# Shaping an antibody Fv against a Micrococcaceae response regulator

The target is a response regulator from Micrococcaceae, possibly a single domain of it: MRKTAVIIDDDLDVRGLIQGILVNAGLEVHAADSGAAGVEAVRRHGPDIIVLDFGLPDFNGVEAARRIRGFSSAPILMLTGHEDLADTPFAAGIHDLMAKPFSPRELRLRVEKLLSSDEQTGMQPD

The starting Fv, numbered sequentially along each chain: VH: EVQLVESGGGLVQPGGSLRLSCAASGFTFSSYFMHWVRQAPGKGLEWVASILISSNAKSYADSVKGRFTISADTSKNTAYLQMNSLRAEDTAVYYCARGNRGEYGDFGLVFDYWGQGTLVTVSS VL: DIQMTQSPSSLSASVGDRVTITCRASQSISNYLAWYQQKPGKAPKLLIYSASTLQSGVPSRFSGSRSGTDFTLTISSLQPEDFATYYCQQYDDYPFTFGQGTKVEIK

Predicted complex (target, then binder):
Amino acid sequence: MRKTAVIIDDDLDVRGLIQGILVNAGLEVHAADSGAAGVEAVRRHGPDIIVLDFGLPDFNGVEAARRIRGFSSAPILMLTGHEDLADTPFAAGIHDLMAKPFSPRELRLRVEKLLSSDEQTGMQPD
Amino acid sequence: EVQLVESGGGLVQPGGSLRLSCAASGFTFSSYFMHWVRQAPGKGLEWVASILISSNAKSYADSVKGRFTISADTSKNTAYLQMNSLRAEDTAVYYCARGNRGEYGDFGLVFDYWGQGTLVTVSS
Amino acid sequence: DIQMTQSPSSLSASVGDRVTITCRASQSISNYLAWYQQKPGKAPKLLIYSASTLQSGVPSRFSGSRSGTDFTLTISSLQPEDFATYYCQQYDDYPFTFGQGTKVEIK
């Protein structure tokens, strides 16, 4: 069965890059461009993984993660700038951090790791 | 029409510095990856650095890390490569290139438009 | 780092010939591979990305394919303007790396 991801990032270019990488990896992807839209997308779609940017236009990604944890246990991979890595709190139910910029391999492997730590899945394309 | 024009190349002694400029026109500069790729005389292509301008996210080849800095000025539609502590092996034609944009996340990481290049020669 | 090994290093061909150039990645790179053409004294030109997607404006005689870690650029009927050096580039991981190039020369 195809796994589902929700991407939450207000940057059109970053959002598109992530979506392309995850679709190429065989996931069904839903994207949101704000914290509020992202929380609702997670509620609606019940994803297997969440890719969440720290810098969102309405509230930051840590607050988005806190709201999501109120109803979802799906793993969260948070994106942050290199200068923010040390300052980004790890404690809000966030399972891993990834610095921008990131490569297709870097994202694919992090997502694969988070999905496999819950259960065995067939995530490979073809 | 998309145009990329590099400038700032020249002859410099080892240990010296140069700043390359890449003036961009014909597209929305702030929405793109910009890249620097170099080619030593008679040799192949080597990726040097990338910047996603919208997020100021930067990456570098190991051979230049700590010595080169990529940057962009959106008010001037110009990307820069600051090159410090230059070495003979940095001698190359330096191209700036724009990352592609495609549908559904096919973007940024391949080089769809290139400048004509600027020559950097590092010699004693 | 992901190494890209191109073969052959050079070839001689006549107008009208079918030409095949191969790139092998040192590890899986999914379909994150591009092909470029470079003529002497000029900047490279993007031909193909995502292994097989033709860039806008590139003639349909160019095609790309993937089998595992082997990638192929094919020119179905070589034209005079196709004599150039061809490079593959992987973009699955930093550092992005190029093959060493394949020079296609007139016979």

Every structure and binding outcome here is a computer prediction, and none has been measured.

## 1. Heavy-chain p.Arg101Phe

The starting Fv is the first reference, and its heavy-chain Arg101, in CDR-H3, forms a salt bridge with target Asp13. What happens with phenylalanine there?

The design is less likely to bind, by the model, so the reference stays. Phe101 packs on target Asp13, and heavy-chain Tyr104 loses target Gln19. A neutral ring is probably a poorer partner for a carboxylate.

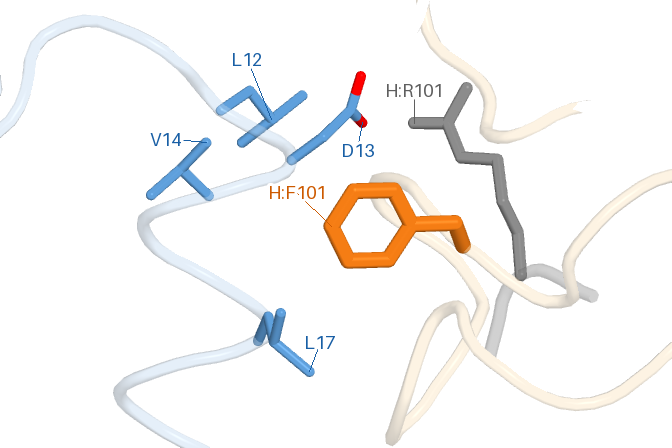
Heavy-chain p.Arg101Phe near target Asp13, Val14 and Leu17, with the old side chain gray, the new one orange and target residues blue. Dashes in these pictures mark polar contacts in a single prediction; the text goes by what most predictions agree on, which may be fewer bonds.

## 2. Light-chain p.Tyr32Arg, p.Tyr91Phe and p.Asp93Glu

Tyr32, in CDR-L1, hydrogen-bonds to target Asn24 and packs on Pro104. In CDR-L3, Tyr91 grazes target Pro104, while Asp93 hydrogen-bonds to target Ser103 and rests against Arg105. How do the three substitutions fare?

The model finds binding far less likely and cannot place the Fv reliably. Losing the Tyr32 ring may matter, but no substitution can be singled out.

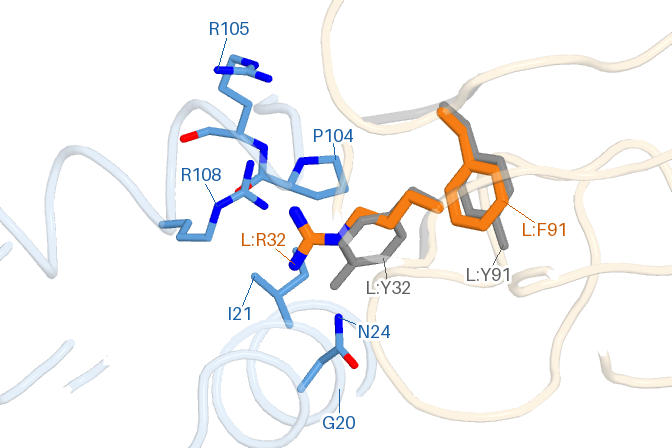
Light-chain p.Tyr32Arg and p.Tyr91Phe, overlaid on the reference pose near target Asn24 and Pro104.

## 3. Heavy-chain p.Leu52Glu and light-chain p.Asp92Val

Leu52, in CDR-H2, brushes target Asp13 and Val14. Asp92, in CDR-L3, forms salt bridges with target Arg105 and Arg108, and its backbone hydrogen-bonds to target Ser103 and Arg105. What follows from removing one acid and adding another?

Predicted binding becomes far less likely, with no dependable pose. Valine cannot form salt bridges, and Glu52 might repel target Asp13.

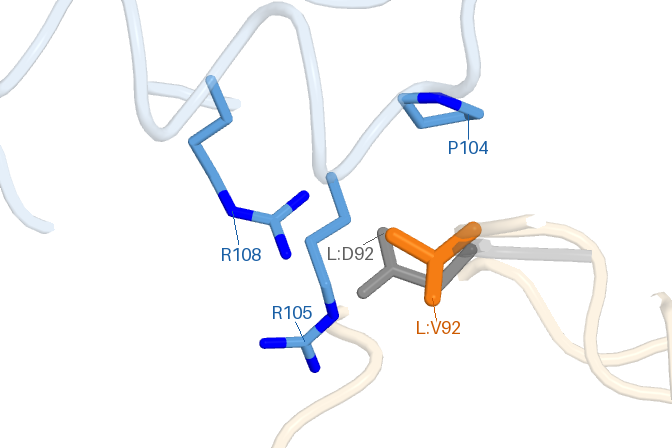
Light-chain p.Asp92Val, overlaid on the reference pose near target Arg105 and Arg108.

## 4. Heavy-chain p.Ser59Leu and p.Phe107Val, light-chain p.Gln27Glu

Phe107, in CDR-H3, lies against target Asp13, Gly16 and Leu17. Ser59 skims target Pro101, and Gln27 skims target Arg105. What does this combination do?

By the model, it is far less likely to bind, and its placement is uncertain. A β-branched valine might distort CDR-H3, though either other substitution could be responsible.

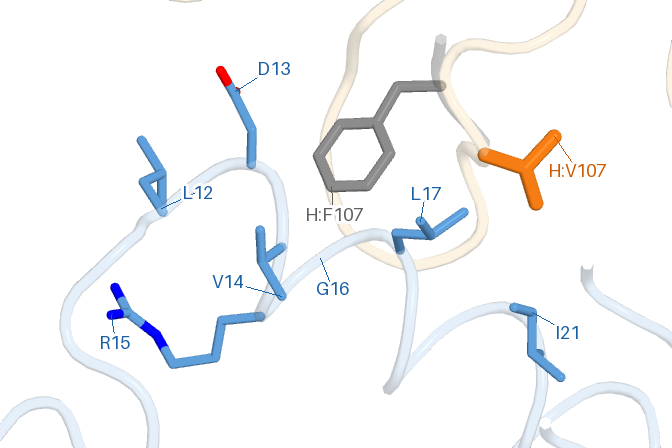
Heavy-chain p.Phe107Val near target Asp13, Gly16 and Leu17.

## 5. Heavy-chain p.Ala57Met, p.Arg101Phe and p.Gly105Ser

Ala57, in CDR-H2, packs on target Lys100 and Pro101. Arg101 pairs with target Asp13, and Gly105, in CDR-H3, lightly touches target Gly16, Leu17 and Gly20. Where do these substitutions lead?

This design is more likely to bind, by the model, and becomes the reference with all three. Met57 keeps alanine's partners, Phe101 only grazes target Asp13, and Ser105 has no lasting contact. Heavy-chain Leu52 now packs on target Val14. Since p.Arg101Phe alone was unfavorable, the gain probably involves the other two, perhaps through methionine's larger nonpolar surface.

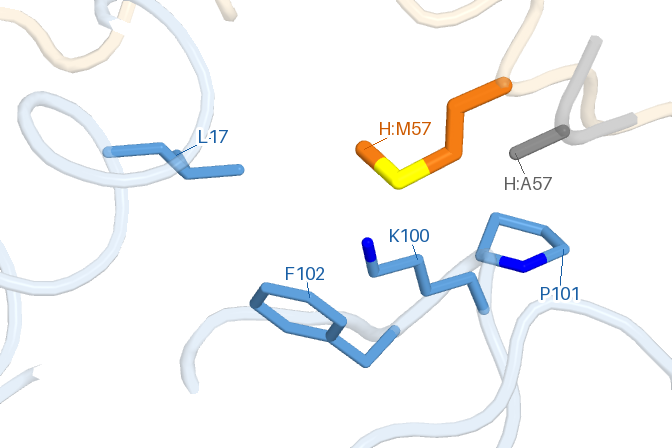
Heavy-chain p.Ala57Met near target Lys100, Pro101 and Phe102.

## 6. Heavy-chain p.Ser31Lys, p.Phe101Met and p.Leu109Val

Ser31, in CDR-H1, and Phe101 both brush target Asp13. Leu109, in CDR-H3, packs on target Leu17 and Pro104. How does the interface respond?

Binding is predicted to be far less likely. Lys31 grazes target Leu12 and Asp13 without a salt bridge, Met101 grazes target Leu17, and Val109 loses steady contact. Light-chain Asp93 also ends up near the like-charged target Glu106. Valine may be too short, though its effect is not isolated.

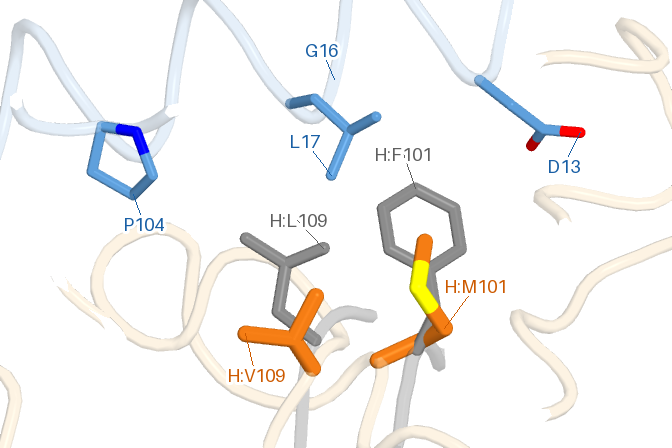
Heavy-chain p.Phe101Met and p.Leu109Val near target Asp13, Leu17 and Pro104.

## 7. Light-chain p.Asp92Lys and p.Tyr94Arg

Asp92 pairs with target Arg105 and Arg108, while Tyr94 packs on target Phe102 and Ser103. What do two positive charges in CDR-L3 bring?

The design is far less likely to bind, according to the model, which finds no trustworthy pose. Repulsion from the target's arginines is plausible, as is lost aromatic packing.

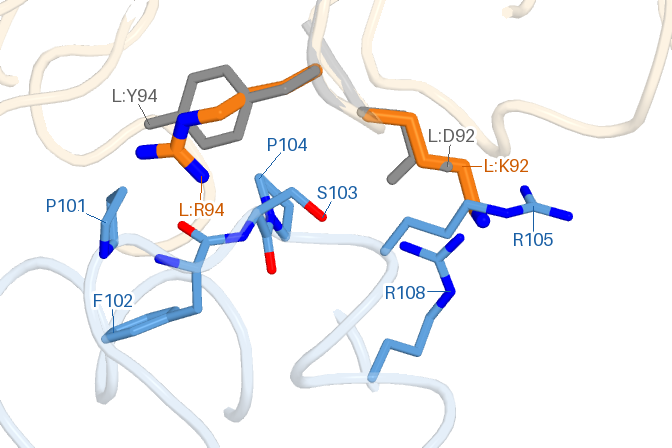
Light-chain p.Asp92Lys and p.Tyr94Arg, overlaid on the reference pose near target Phe102, Arg105 and Arg108.

## 8. Light-chain p.Asp92Met

Besides forming salt bridges, Asp92 packs on target Arg105. How does a neutral, flexible side chain compare?

Modelled binding is far less likely, and no clear pose emerges. This single substitution suggests that packing cannot replace the carboxylate's attraction to the two arginines.

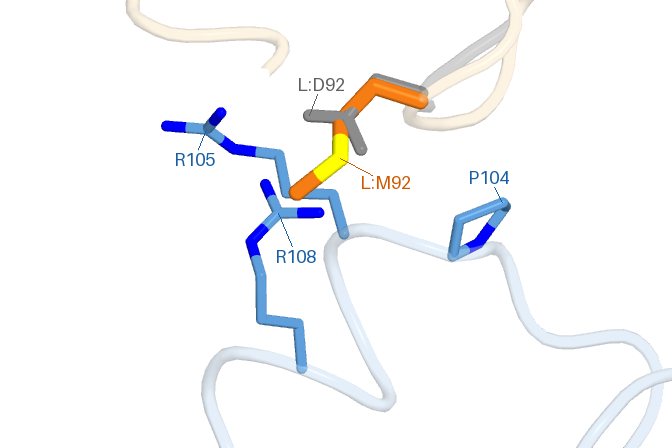
Light-chain p.Asp92Met, overlaid on the reference pose near target Arg105 and Arg108.

## 9. Heavy-chain p.Phe107His

In the current reference, Phe107 rests on target Leu17, Gly20 and Ile21, along a helix. What does a smaller, more polar ring do?

The model makes this design more likely to bind, and it becomes the reference. His107 has no persistent target contact, but its neighbors gain some: heavy-chain Tyr104 and Asp106 pack on target Gly20, and heavy-chain Ser105 on target Gly16. Histidine may let the loop settle closer, where glycines leave the helix surface open.

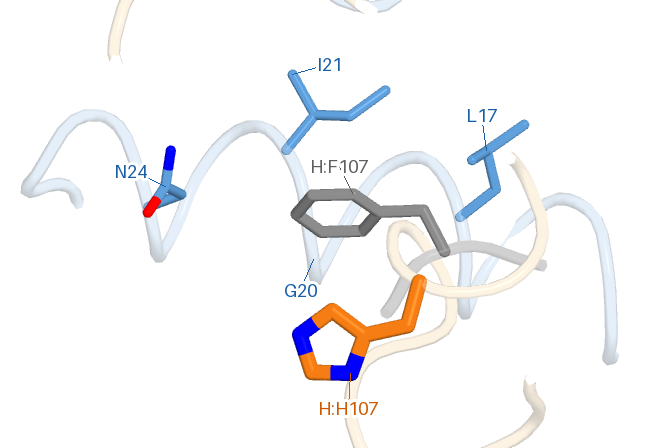
Heavy-chain p.Phe107His near target Leu17, Gly20 and Ile21.

## 10. Heavy-chain p.Lys58Phe, light-chain p.Tyr32Pro and p.Tyr91Gly

Lys58 skims target Pro101, and Tyr91 skims target Pro104. Tyr32 engages target Asn24 and Pro104. What comes of gaining one aromatic ring and losing two?

The design is less likely to bind, by the model. Phe58 and Gly91 keep their faint contacts, while Pro32 holds none. Heavy-chain Tyr104 gains a backbone hydrogen bond to target Asn24, and heavy-chain His107 packs on target Leu17 and Gly20. However, heavy-chain Ser54 loses target Asp11 and Asp13, and heavy-chain Ser105 loses target Gly16. The losses apparently outweigh the gains.

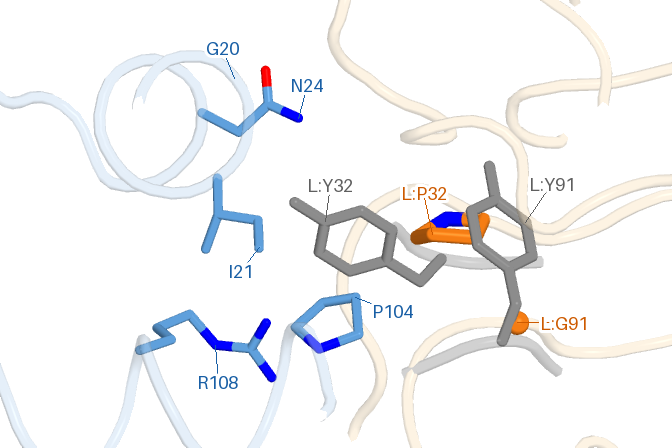
Light-chain p.Tyr32Pro and p.Tyr91Gly near target Asn24 and Pro104.

## 11. Light-chain p.Ser30Thr, p.Tyr32Arg and p.Asp93Met

Ser30 lightly touches target Asn24 and Arg108, and Tyr32 meets target Asn24 and Pro104. Asp93 hydrogen-bonds to target Ser103 and packs on Arg105, but lies near the target's acidic Glu106. How does this trio perform?

The prediction is that binding is far less likely, with the pose unresolved. Any relief of repulsion may be outweighed by lost hydrogen bonds, or by placing Arg32 near target Arg108.

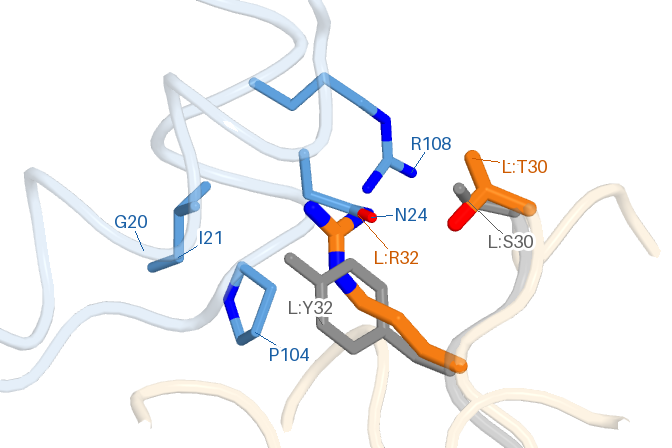
Light-chain p.Tyr32Arg and p.Ser30Thr, overlaid on the reference pose near target Asn24, Pro104 and Arg108.

## 12. Heavy-chain p.Tyr104Ala, light-chain p.Asp92Ala and p.Tyr94Lys

Tyr104 covers target Gln19, Gly20 and Val23. Asp92 pairs with target Arg105 and Arg108, and Tyr94 lies on target Phe102 and Ser103. What happens when all three change?

By the model, the Fv is far less likely to bind and has no reliable placement. Losing Asp92 could suffice, so this says little about either tyrosine.

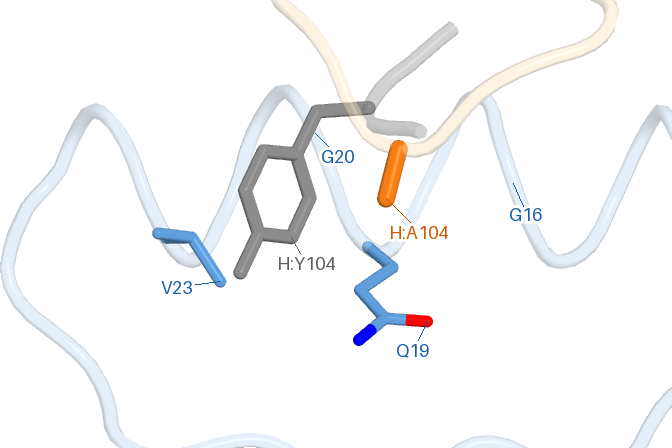
Heavy-chain p.Tyr104Ala, overlaid on the reference pose near target Gln19, Gly20 and Val23.

## 13. Light-chain p.Asp92His

Asp92 sits against target Arg105 and Arg108. How does histidine, which can also hydrogen-bond, serve there?

It leaves the design far less likely to bind in the model, without a settled pose. Polarity alone seems insufficient, which again points to negative charge.

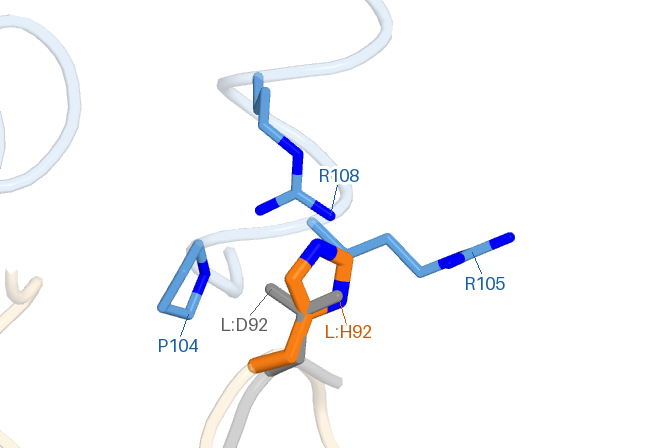
Light-chain p.Asp92His, overlaid on the reference pose near target Arg105 and Arg108.

## 14. Light-chain p.Tyr32Phe

Tyr32 hydrogen-bonds to target Asn24 and packs on Pro104. What is the effect of removing just its hydroxyl?

The design is far less likely to bind, by the model. Phe32 packs on both residues but loses the hydrogen bond, and heavy-chain Tyr104 loses target Val23. Meanwhile, light-chain Ser30 gains a hydrogen bond to target Asn24, and heavy-chain Leu109 packs on target Leu17. The hydroxyl appears important, although the contacts do not explain why the design containing Pro32 suffered less.

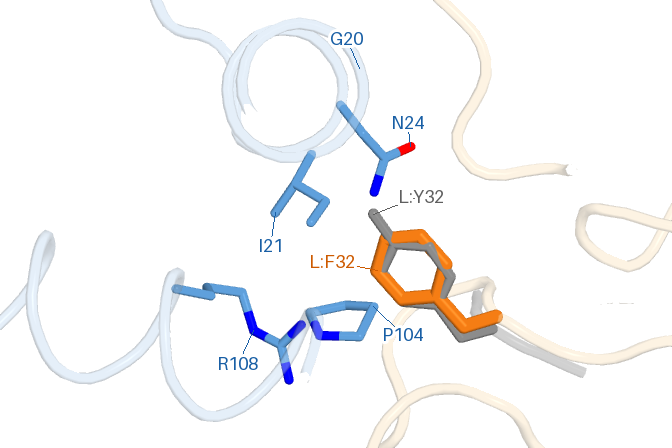
Light-chain p.Tyr32Phe near target Asn24 and Pro104.

## 15. Heavy-chain p.Phe101Arg and light-chain p.Phe96Leu

Phe101 only brushes target Asp13, and Phe96, in CDR-L3, has no steady contact with the target. How does this pair fare?

Binding is more likely, by the model, and the design becomes the reference. Arg101 restores the salt bridge with target Asp13, while Leu96 makes no lasting contact. Heavy-chain Asp106 gains target Ile21, and heavy-chain Leu109 loses target Pro104. The salt bridge probably helps, consistent with design 1, but Leu96 may contribute indirectly.

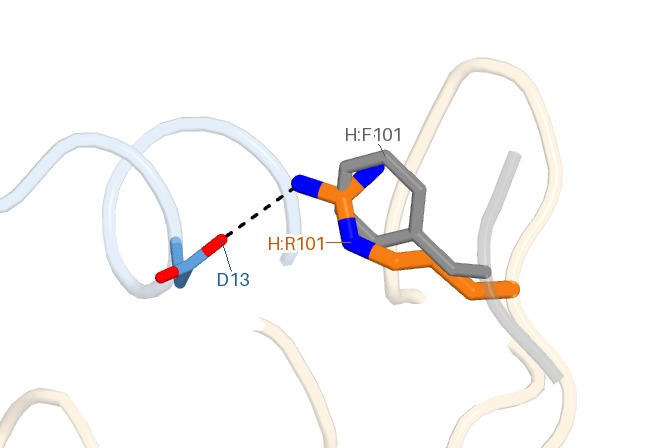
Heavy-chain p.Phe101Arg near target Asp13.

## What the predictions favor

Design 15 is the best overall: VH: EVQLVESGGGLVQPGGSLRLSCAASGFTFSSYFMHWVRQAPGKGLEWVASILISSNMKSYADSVKGRFTISADTSKNTAYLQMNSLRAEDTAVYYCARGNRGEYSDHGLVFDYWGQGTLVTVSS VL: DIQMTQSPSSLSASVGDRVTITCRASQSISNYLAWYQQKPGKAPKLLIYSASTLQSGVPSRFSGSRSGTDFTLTISSLQPEDFATYYCQQYDDYPLTFGQGTKVEIK

It carries heavy-chain p.Ala57Met, p.Gly105Ser and p.Phe107His with light-chain p.Phe96Leu. The model places it confidently and finds it far more likely to bind than the starting Fv.

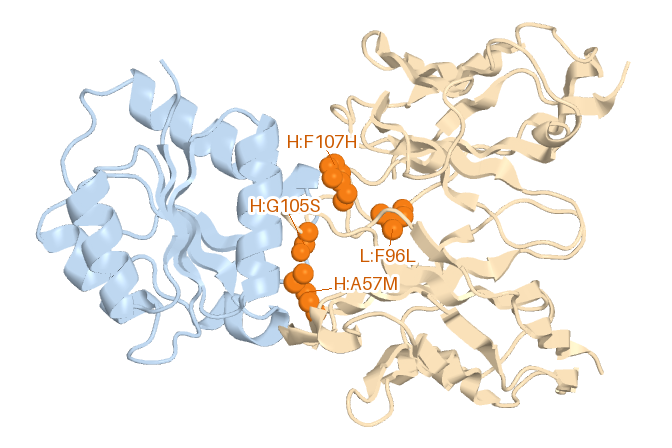
The final complex, with the target pale blue, the binder pale orange and side chains that differ from the start as orange spheres.

The predictions most clearly favor aspartate at light-chain 92, facing target Arg105 and Arg108, and tyrosine at light-chain 32, hydrogen-bonding to target Asn24 while covering Pro104. At the target's acidic patch, they favor heavy-chain Arg101 against Asp13, with heavy-chain Ser54 hydrogen-bonding to target Asp11 and Asp13.

Along the target helix, histidine is preferred to phenylalanine at heavy-chain 107, apparently letting heavy-chain Tyr104, Ser105 and Asp106 pack closely. The target loop from Lys100 to Ser103 takes nonpolar packing from heavy-chain Met57 and light-chain Tyr94, plus a hydrogen bond from light-chain Asp93, though none of these three was changed alone.

The predictions argue against neutralizing light-chain Asp92 or removing the hydroxyl of light-chain Tyr32. Less directly, since these came in combinations, they disfavor added positive charge near the target's arginines and valine at heavy-chain 107 or 109.